Designing a nanobody against a universal stress protein

The binder covers a largely helical surface of a universal stress protein from Alphaproteobacteria, where a loop tryptophan and a hydrophobic strip adjoin a run of charged side chains. All structures and binding effects here are predictions from modelled interfaces, not measurements.

Target sequence: MADQQNHIPGKITYLVSVDESDDCRVAMRMAALRARNTGGQVVLLYVIEPASFQHWGAVSEVMVEERRQEAEERLQTLAAEVHDYADIRPVLFVEEGSKLEQILKLIDNEPDIHAMVLGCAPEGKGSNDLVQELSNELTKRLRIPLLIVPGNLTDEQIKNLT

Starting nanobody: QVQLVESGGRLVQTGGSLRLSCAASGDIFSIYLLGWFRQAPGKEREFVAAIRVRDDSTYYADSVAGRFTISRDNAKNTVALQMNSLKPEDTAIYYCAARVKEAPGKYKNYWGQGTQVTVSS

Backbone model:
Amino acid sequence: MADQQNHIPGKITYLVSVDESDDCRVAMRMAALRARNTGGQVVLLYVIEPASFQHWGAVSEVMVEERRQEAEERLQTLAAEVHDYADIRPVLFVEEGSKLEQILKLIDNEPDIHAMVLGCAPEGKGSNDLVQELSNELTKRLRIPLLIVPGNLTDEQIKNLT
Amino acid sequence: QVQLVESGGRLVQTGGSLRLSCAASGDIFSIYLLGWFRQAPGKEREFVAAIRVRDDSTYYADSVAGRFTISRDNAKNTVALQMNSLKPEDTAIYYCAARVKEAPGKYKNYWGQGTQVTVSS
Repeated sequence: MADQQNHIPGKITYLVSVDESDDCRVAMRMAALRARNTGGQVVLLYVIEPASFQHWGAVSEVMVEERRQEAEERLQTLAAEVHDYADIRPVLFVEEGSKLEQILKLIDNEPDIHAMVLGCAPEGKGSNDLVQELSNELTKRLRIPLLIVPGNLTDEQIKNLT
Repeated sequence: QVQLVESGGRLVQTGGSLRLSCAASGDIFSIYLLGWFRQAPGKEREFVAAIRVRDDSTYYADSVAGRFTISRDNAKNTVALQMNSLKPEDTAIYYCAARVKEAPGKYKNYWGQGTQVTVSS
């Protein structure tokens, strides 16, 4: 039952988009365990979407800076969880802009990113807009596979799939 | 839960002055920005001025800079907009606004009902 560690040569780097919600944790844990099994890495990306700020005109930079500080704190919390779960120190990014565009830009700029893991929200418990948007990009701009997982998987189920 | 109530909008002549006031109530200690927006007929709502609660730093749209002054009274939980040298293009419904941090990553904007300012030539 140790075959997975020996059958996947090379370094596998998984990208996960994270935010303040708990919804990102299933995707993050899936990525962490798959990366551990392959000697790879996890990249956590937090995108600050300032569209709701743009109405505030000249004060938008202050609002973005405060959100950046929060994003960095959230990333440190999530990085500690990845370390506890899979003994990996993930690479952390904070970007500003459209979530879709910043994900695609990071993938283009970081050739070591081999796959992205996405959680799919259960009916009535969240939005799947990002899953739909990225799936639409598979025939266009996206050069890596997507691993789309049910967002309600338990830790035991995640371990069984990695 | 923040409630904002504007007052002071009225008809004024070009070149005149007007002071708008906004009273904030409810969960006011989570407010970190207070400001004013305006919406002219047929146009989108636009930013006018804001004040940061932490240090009273002020911010203005270019179209009003030097003519409008935003200020705050901590004791009364009010924000005011002093409008000088008024022009017909300042005619709009003026909305008081607050931006609240309810929790990490959980931000909400609250709006007043608006007060009409009309500048006649």

Residues are numbered sequentially along each chain, not by an antibody scheme. Every replacement is in the binder and is compared with the parent sequence, the best design so far.

What does Tyr59→Asp in CDR2 do to binding? It is predicted to weaken it. The tyrosine lies against the target's Ala58, Val59 and Val62, and a short, charged side chain probably suits this greasy patch poorly. The variant has no reliable modelled pose, so its contacts are unknown.

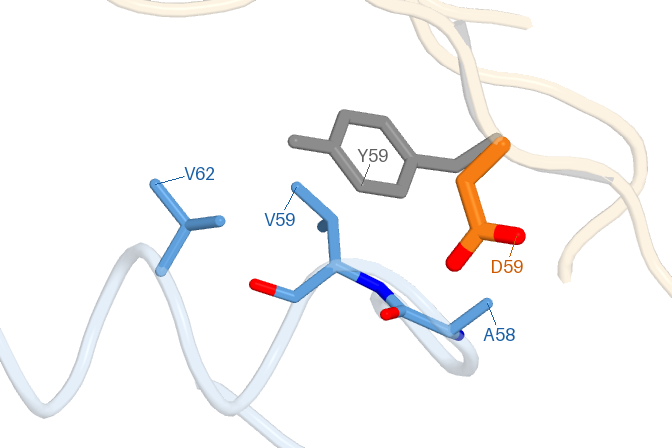
Tyr59→Asp overlaid on the parent's pose near target Ala58, Val59 and Val62, with the old side chain gray, the new one orange and target residues blue. Dashes in these pictures mark polar contacts in a single prediction; the description keeps to bonds found in a majority of the models.

Relative to the parent sequence, would Arg99→Lys in CDR3 raise or lower binding? Neither; predicted binding stays about the same. Lysine keeps arginine's contacts with the target's Trp56 and Met63, adding Phe53 and a hydrogen bond to the Ser52 backbone. Both side chains are long and positive, which may explain the tie.

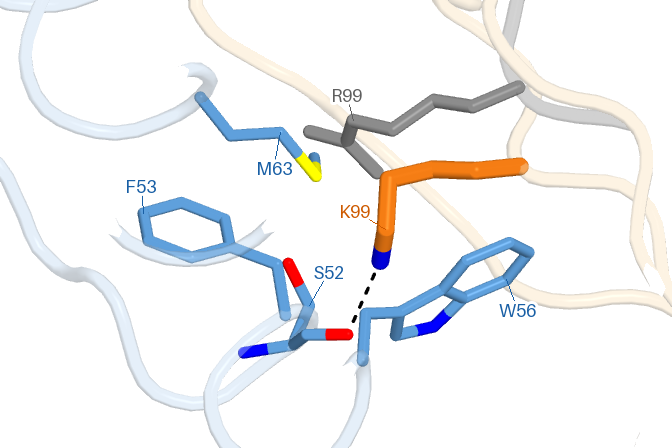
Arg99→Lys with target Ser52, Phe53, Trp56 and Met63.

Say Asn109→Arg goes into CDR3: gain, loss or no real change? A predicted loss. The asparagine only grazes the target's Ser52 and Trp56. Arginine may be too large here, but without a dependable pose the cause remains uncertain.

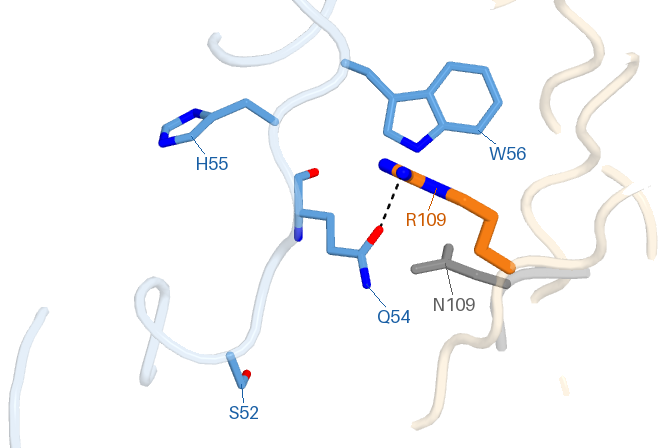
Asn109→Arg with target Ser52, Gln54, His55 and Trp56.

What does Arg99→Asp do to binding? It strengthens it in the model. Aspartate gives up the target's Met63, keeps Trp56 and forms a salt bridge with Arg67, so a negative charge seems to suit this spot better than a positive one. The binder's Asn109 and Trp111 also engage target His55, although its Gly105 loses a backbone hydrogen bond to Glu70. Asp99 is carried forward.

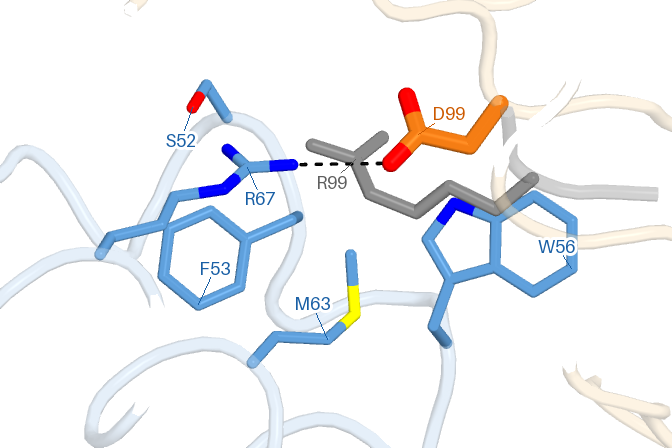
Arg99→Asp with target Ser52, Phe53, Trp56, Met63 and Arg67.

Would Tyr32→Leu in CDR1, together with Tyr59→Met, be expected to raise or lower binding? Lower it, and sharply. Tyr32 rests on the target's Met63 and Glu66, whereas leucine merely brushes Arg67. Met59 keeps target Val59 and Val62 but loses Ala58, and the new His55 contacts disappear. Thinner packing is a plausible cause, though neither replacement can be singled out.

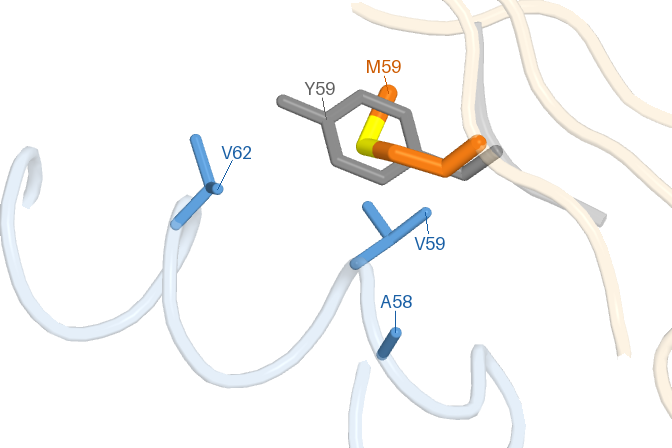
Tyr59→Met with target Ala58, Val59 and Val62.

Say Leu33→Ile in CDR1 is paired with Tyr59→Thr: gain, loss or no real change? A loss, by prediction. Ile33 retains the target's Trp56 and Met63 but misses Val59, while Thr59 reaches only Val59 of the tyrosine's three partners. Together they cover less of the hydrophobic strip, which may account for the decline.

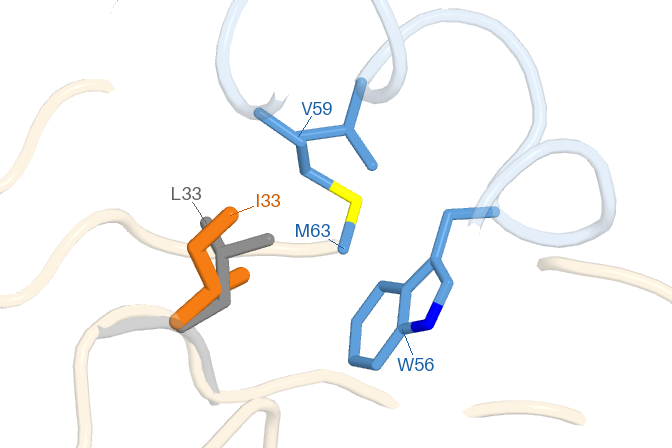
Leu33→Ile with target Trp56, Val59 and Met63, the old binder overlaid on the new pose.

What does Asn109→Phe do to binding? The model has it weakening. In this parent, asparagine hydrogen-bonds to the target's His55 and Trp56. Phenylalanine touches both, but its ring cannot supply those bonds, and the salt bridge from binder Asp99 to target Arg67 is also lost. A small polar residue appears to fit better.

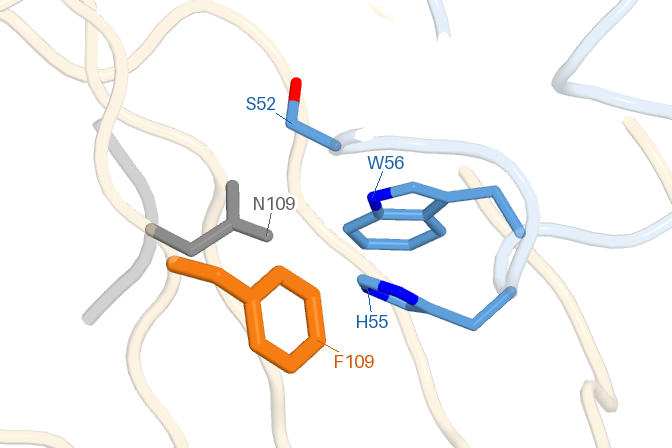
Asn109→Phe with target Ser52, His55 and Trp56.

Would Leu33→Asp, combined with Gly105→Leu in CDR3, be expected to raise or lower binding? Raise it, most likely. Glycine scarcely reaches the target's Glu20 and Tyr46, whereas Leu105 nestles against Tyr46, Arg67, Glu70, Ala71 and Arg74, with a backbone hydrogen bond to Glu70. Asp33 keeps target Trp56 and Met63 but loses Val59, and binder Lys106 gains contact with Glu20. The added packing is an attractive explanation, but neither replacement is tested alone. Both are carried forward.

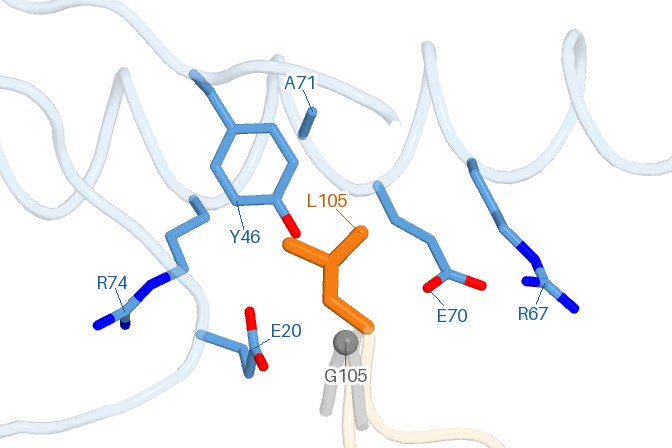
Gly105→Leu with target Glu20, Tyr46, Arg67, Glu70, Ala71 and Arg74.

Say Leu34→Tyr goes into CDR1: gain, loss or no real change? A large predicted loss. Both residues hardly touch the target's Trp56, so direct contacts do not explain it. The binder's Asp33 loses Trp56 and Met63, and its Arg52 loses Val62, suggesting that the larger ring disturbs the loops. A new salt bridge from binder Arg54 to Glu66 does not compensate.

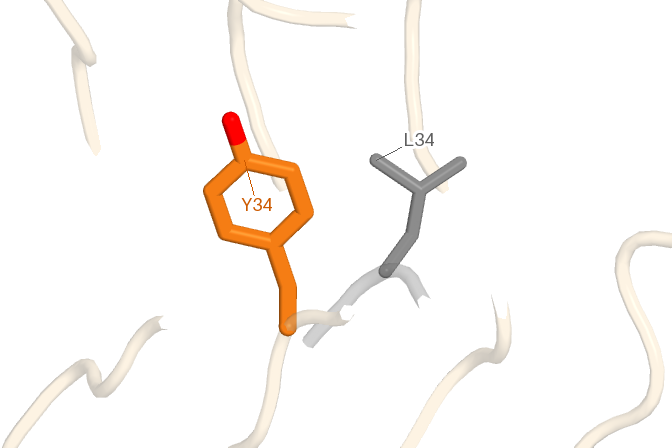
Leu34→Tyr, with no target residue near enough to be drawn.

What does Lys101→Pro in CDR3 do to binding? It is predicted to weaken it greatly. Lysine forms a salt bridge with the target's Glu70. Proline has no charge and restricts the backbone, and either could matter, since no trustworthy pose emerges to separate them.

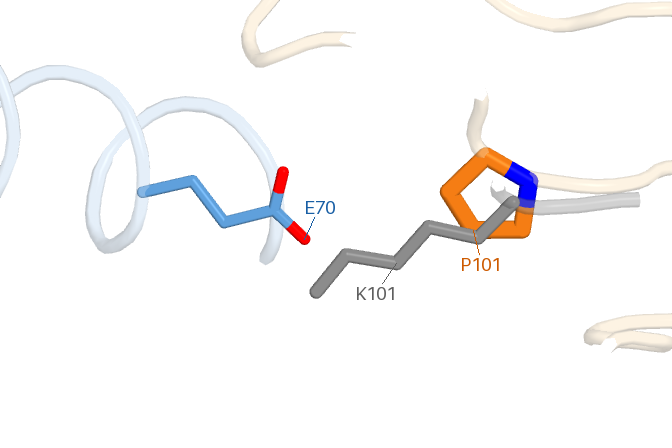
Lys101→Pro overlaid on the parent's pose near target Glu70.

Would Asp33→Gly be expected to raise or lower binding? Lower it, most likely. Aspartate sits against the target's Trp56 and Met63, while glycine makes no lasting contact, and binder Arg52 slips off Val62. This position seems to benefit from a side chain that reaches the tryptophan.

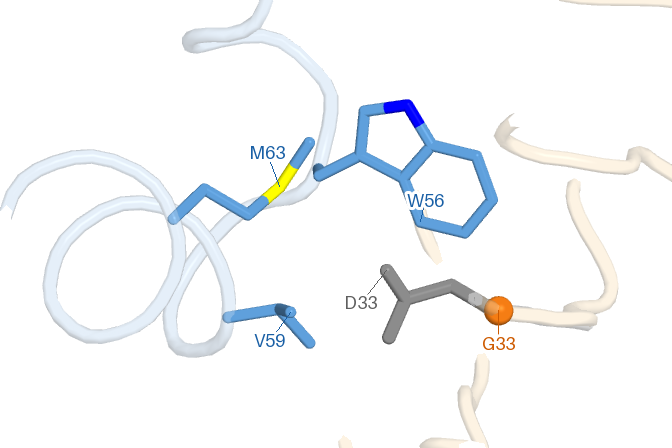
Asp33→Gly with target Trp56, Val59 and Met63.

Say Tyr32→Arg is introduced: gain, loss or no real change? A predicted gain. The tyrosine has no stable target contact in this parent, whereas arginine forms salt bridges with both Glu66 and Glu70. Binder Arg54 also pairs with Glu66. Matching these acidic residues probably outweighs the contacts lost from binder Asp33 to Met63 and from Leu105 to Glu70. Arg32 is carried forward.

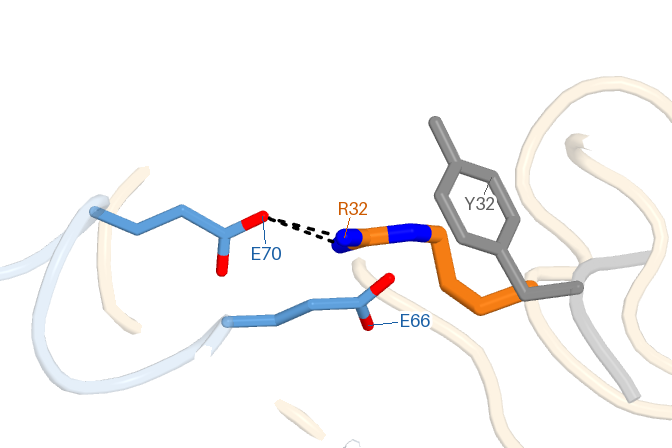
Tyr32→Arg with target Glu66 and Glu70.

What does Asp99→Ile do to binding? It weakens modelled binding considerably. Isoleucine touches the target's Trp56 and Met63, as aspartate does in this parent, but cannot pair with Arg67. Both salt bridges from binder Arg32 vanish too. Charge, more than packing, thus appears to be aspartate's advantage.

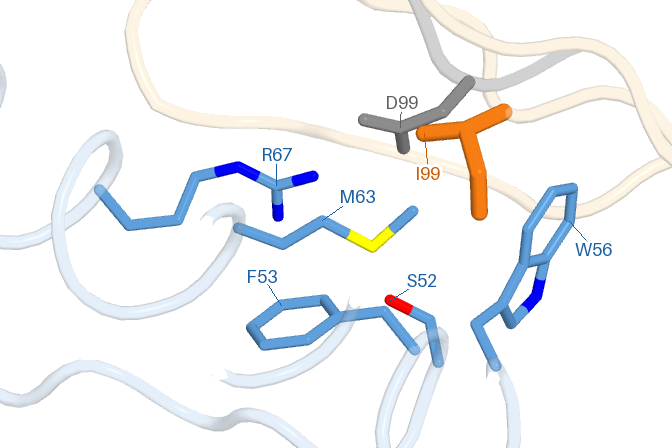
Asp99→Ile with target Ser52, Phe53, Trp56, Met63 and Arg67.

Would Arg52→Phe in CDR2, along with Tyr59→Met, be expected to raise or lower binding? Lower it by a wide margin. Phe52 preserves packing on the target's Val59 and Val62 but forfeits arginine's salt bridge with Glu66. Met59 loses Val62, and binder Arg32 also parts from Glu66. Lost charge pairing and reduced coverage may both contribute, in unknown shares.

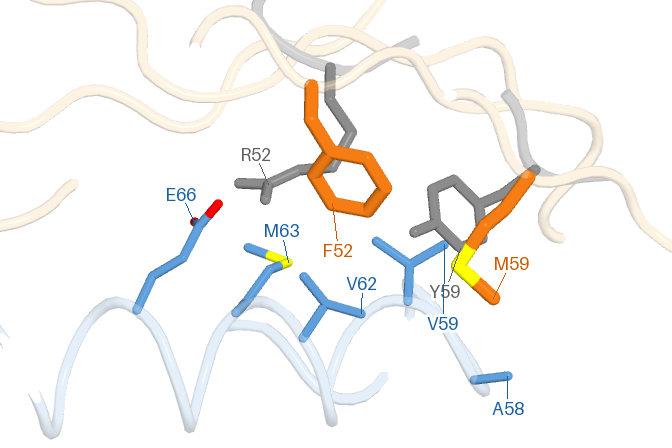
Arg52→Phe and Tyr59→Met with target Ala58, Val59, Val62, Met63 and Glu66.

Say Asn109→Asp is introduced: gain, loss or no real change? No real change is predicted. Aspartate maintains the hydrogen bonds to the target's His55 and Trp56 and adds packing on Trp56. Similar size and polarity probably explain why it is tolerated where arginine and phenylalanine fare worse. The parent keeps Asn109.

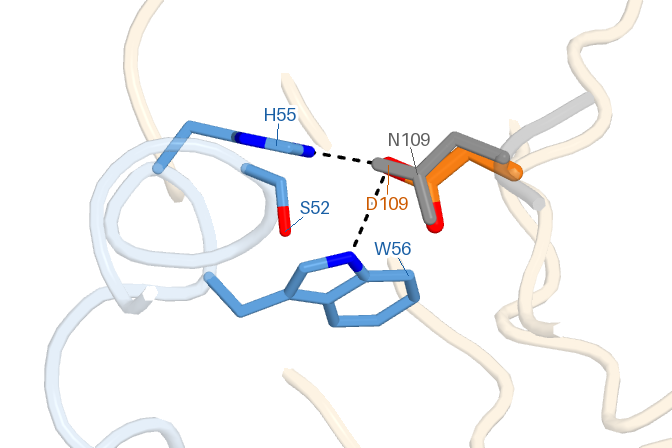
Asn109→Asp with target Ser52, His55 and Trp56.

The best design overall carries Tyr32→Arg, Leu33→Asp, Arg99→Asp and Gly105→Leu. It is predicted to bind far better than the starting nanobody, and its interface is modelled with confidence.

Final sequence: QVQLVESGGRLVQTGGSLRLSCAASGDIFSIRDLGWFRQAPGKEREFVAAIRVRDDSTYYADSVAGRFTISRDNAKNTVALQMNSLKPEDTAIYYCAADVKEAPLKYKNYWGQGTQVTVSS

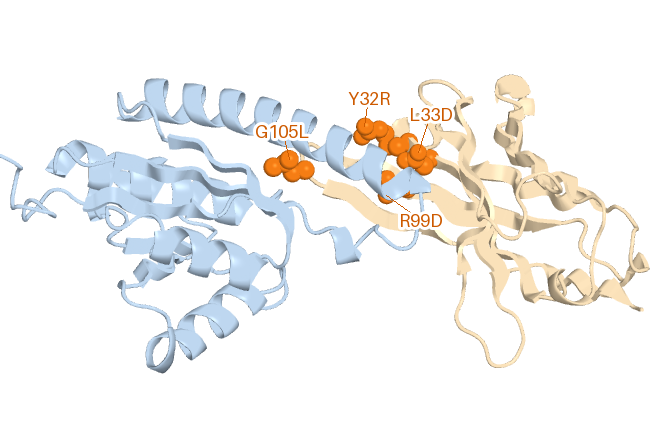
The whole final complex, with the target pale blue, the binder pale orange and the side chains that differ from the start as orange spheres.

The predictions favor a binder that surrounds the target's Trp56, here with Phe37, Phe47, Ala50, Ala97 and a side chain at position 33. They favor a small polar residue at binder position 109 for His55 and Trp56, and a broad ring such as Tyr59 across target Ala58, Val59 and Val62. On the charged stretch, they favor positive residues at binder positions 32, 52, 54 and 101 facing Glu66 and Glu70, and aspartate at 99 facing Arg67. Leu105 supplies packing against target Tyr46, Ala71 and Arg74, although its benefit is seen only alongside Asp33, which lies near the like-charged Glu66. The predictions discourage bulky replacements at binder positions 34 and 109, glycine at 33, proline at 101, aspartate at 59, and trading salt bridges for hydrophobic contact alone.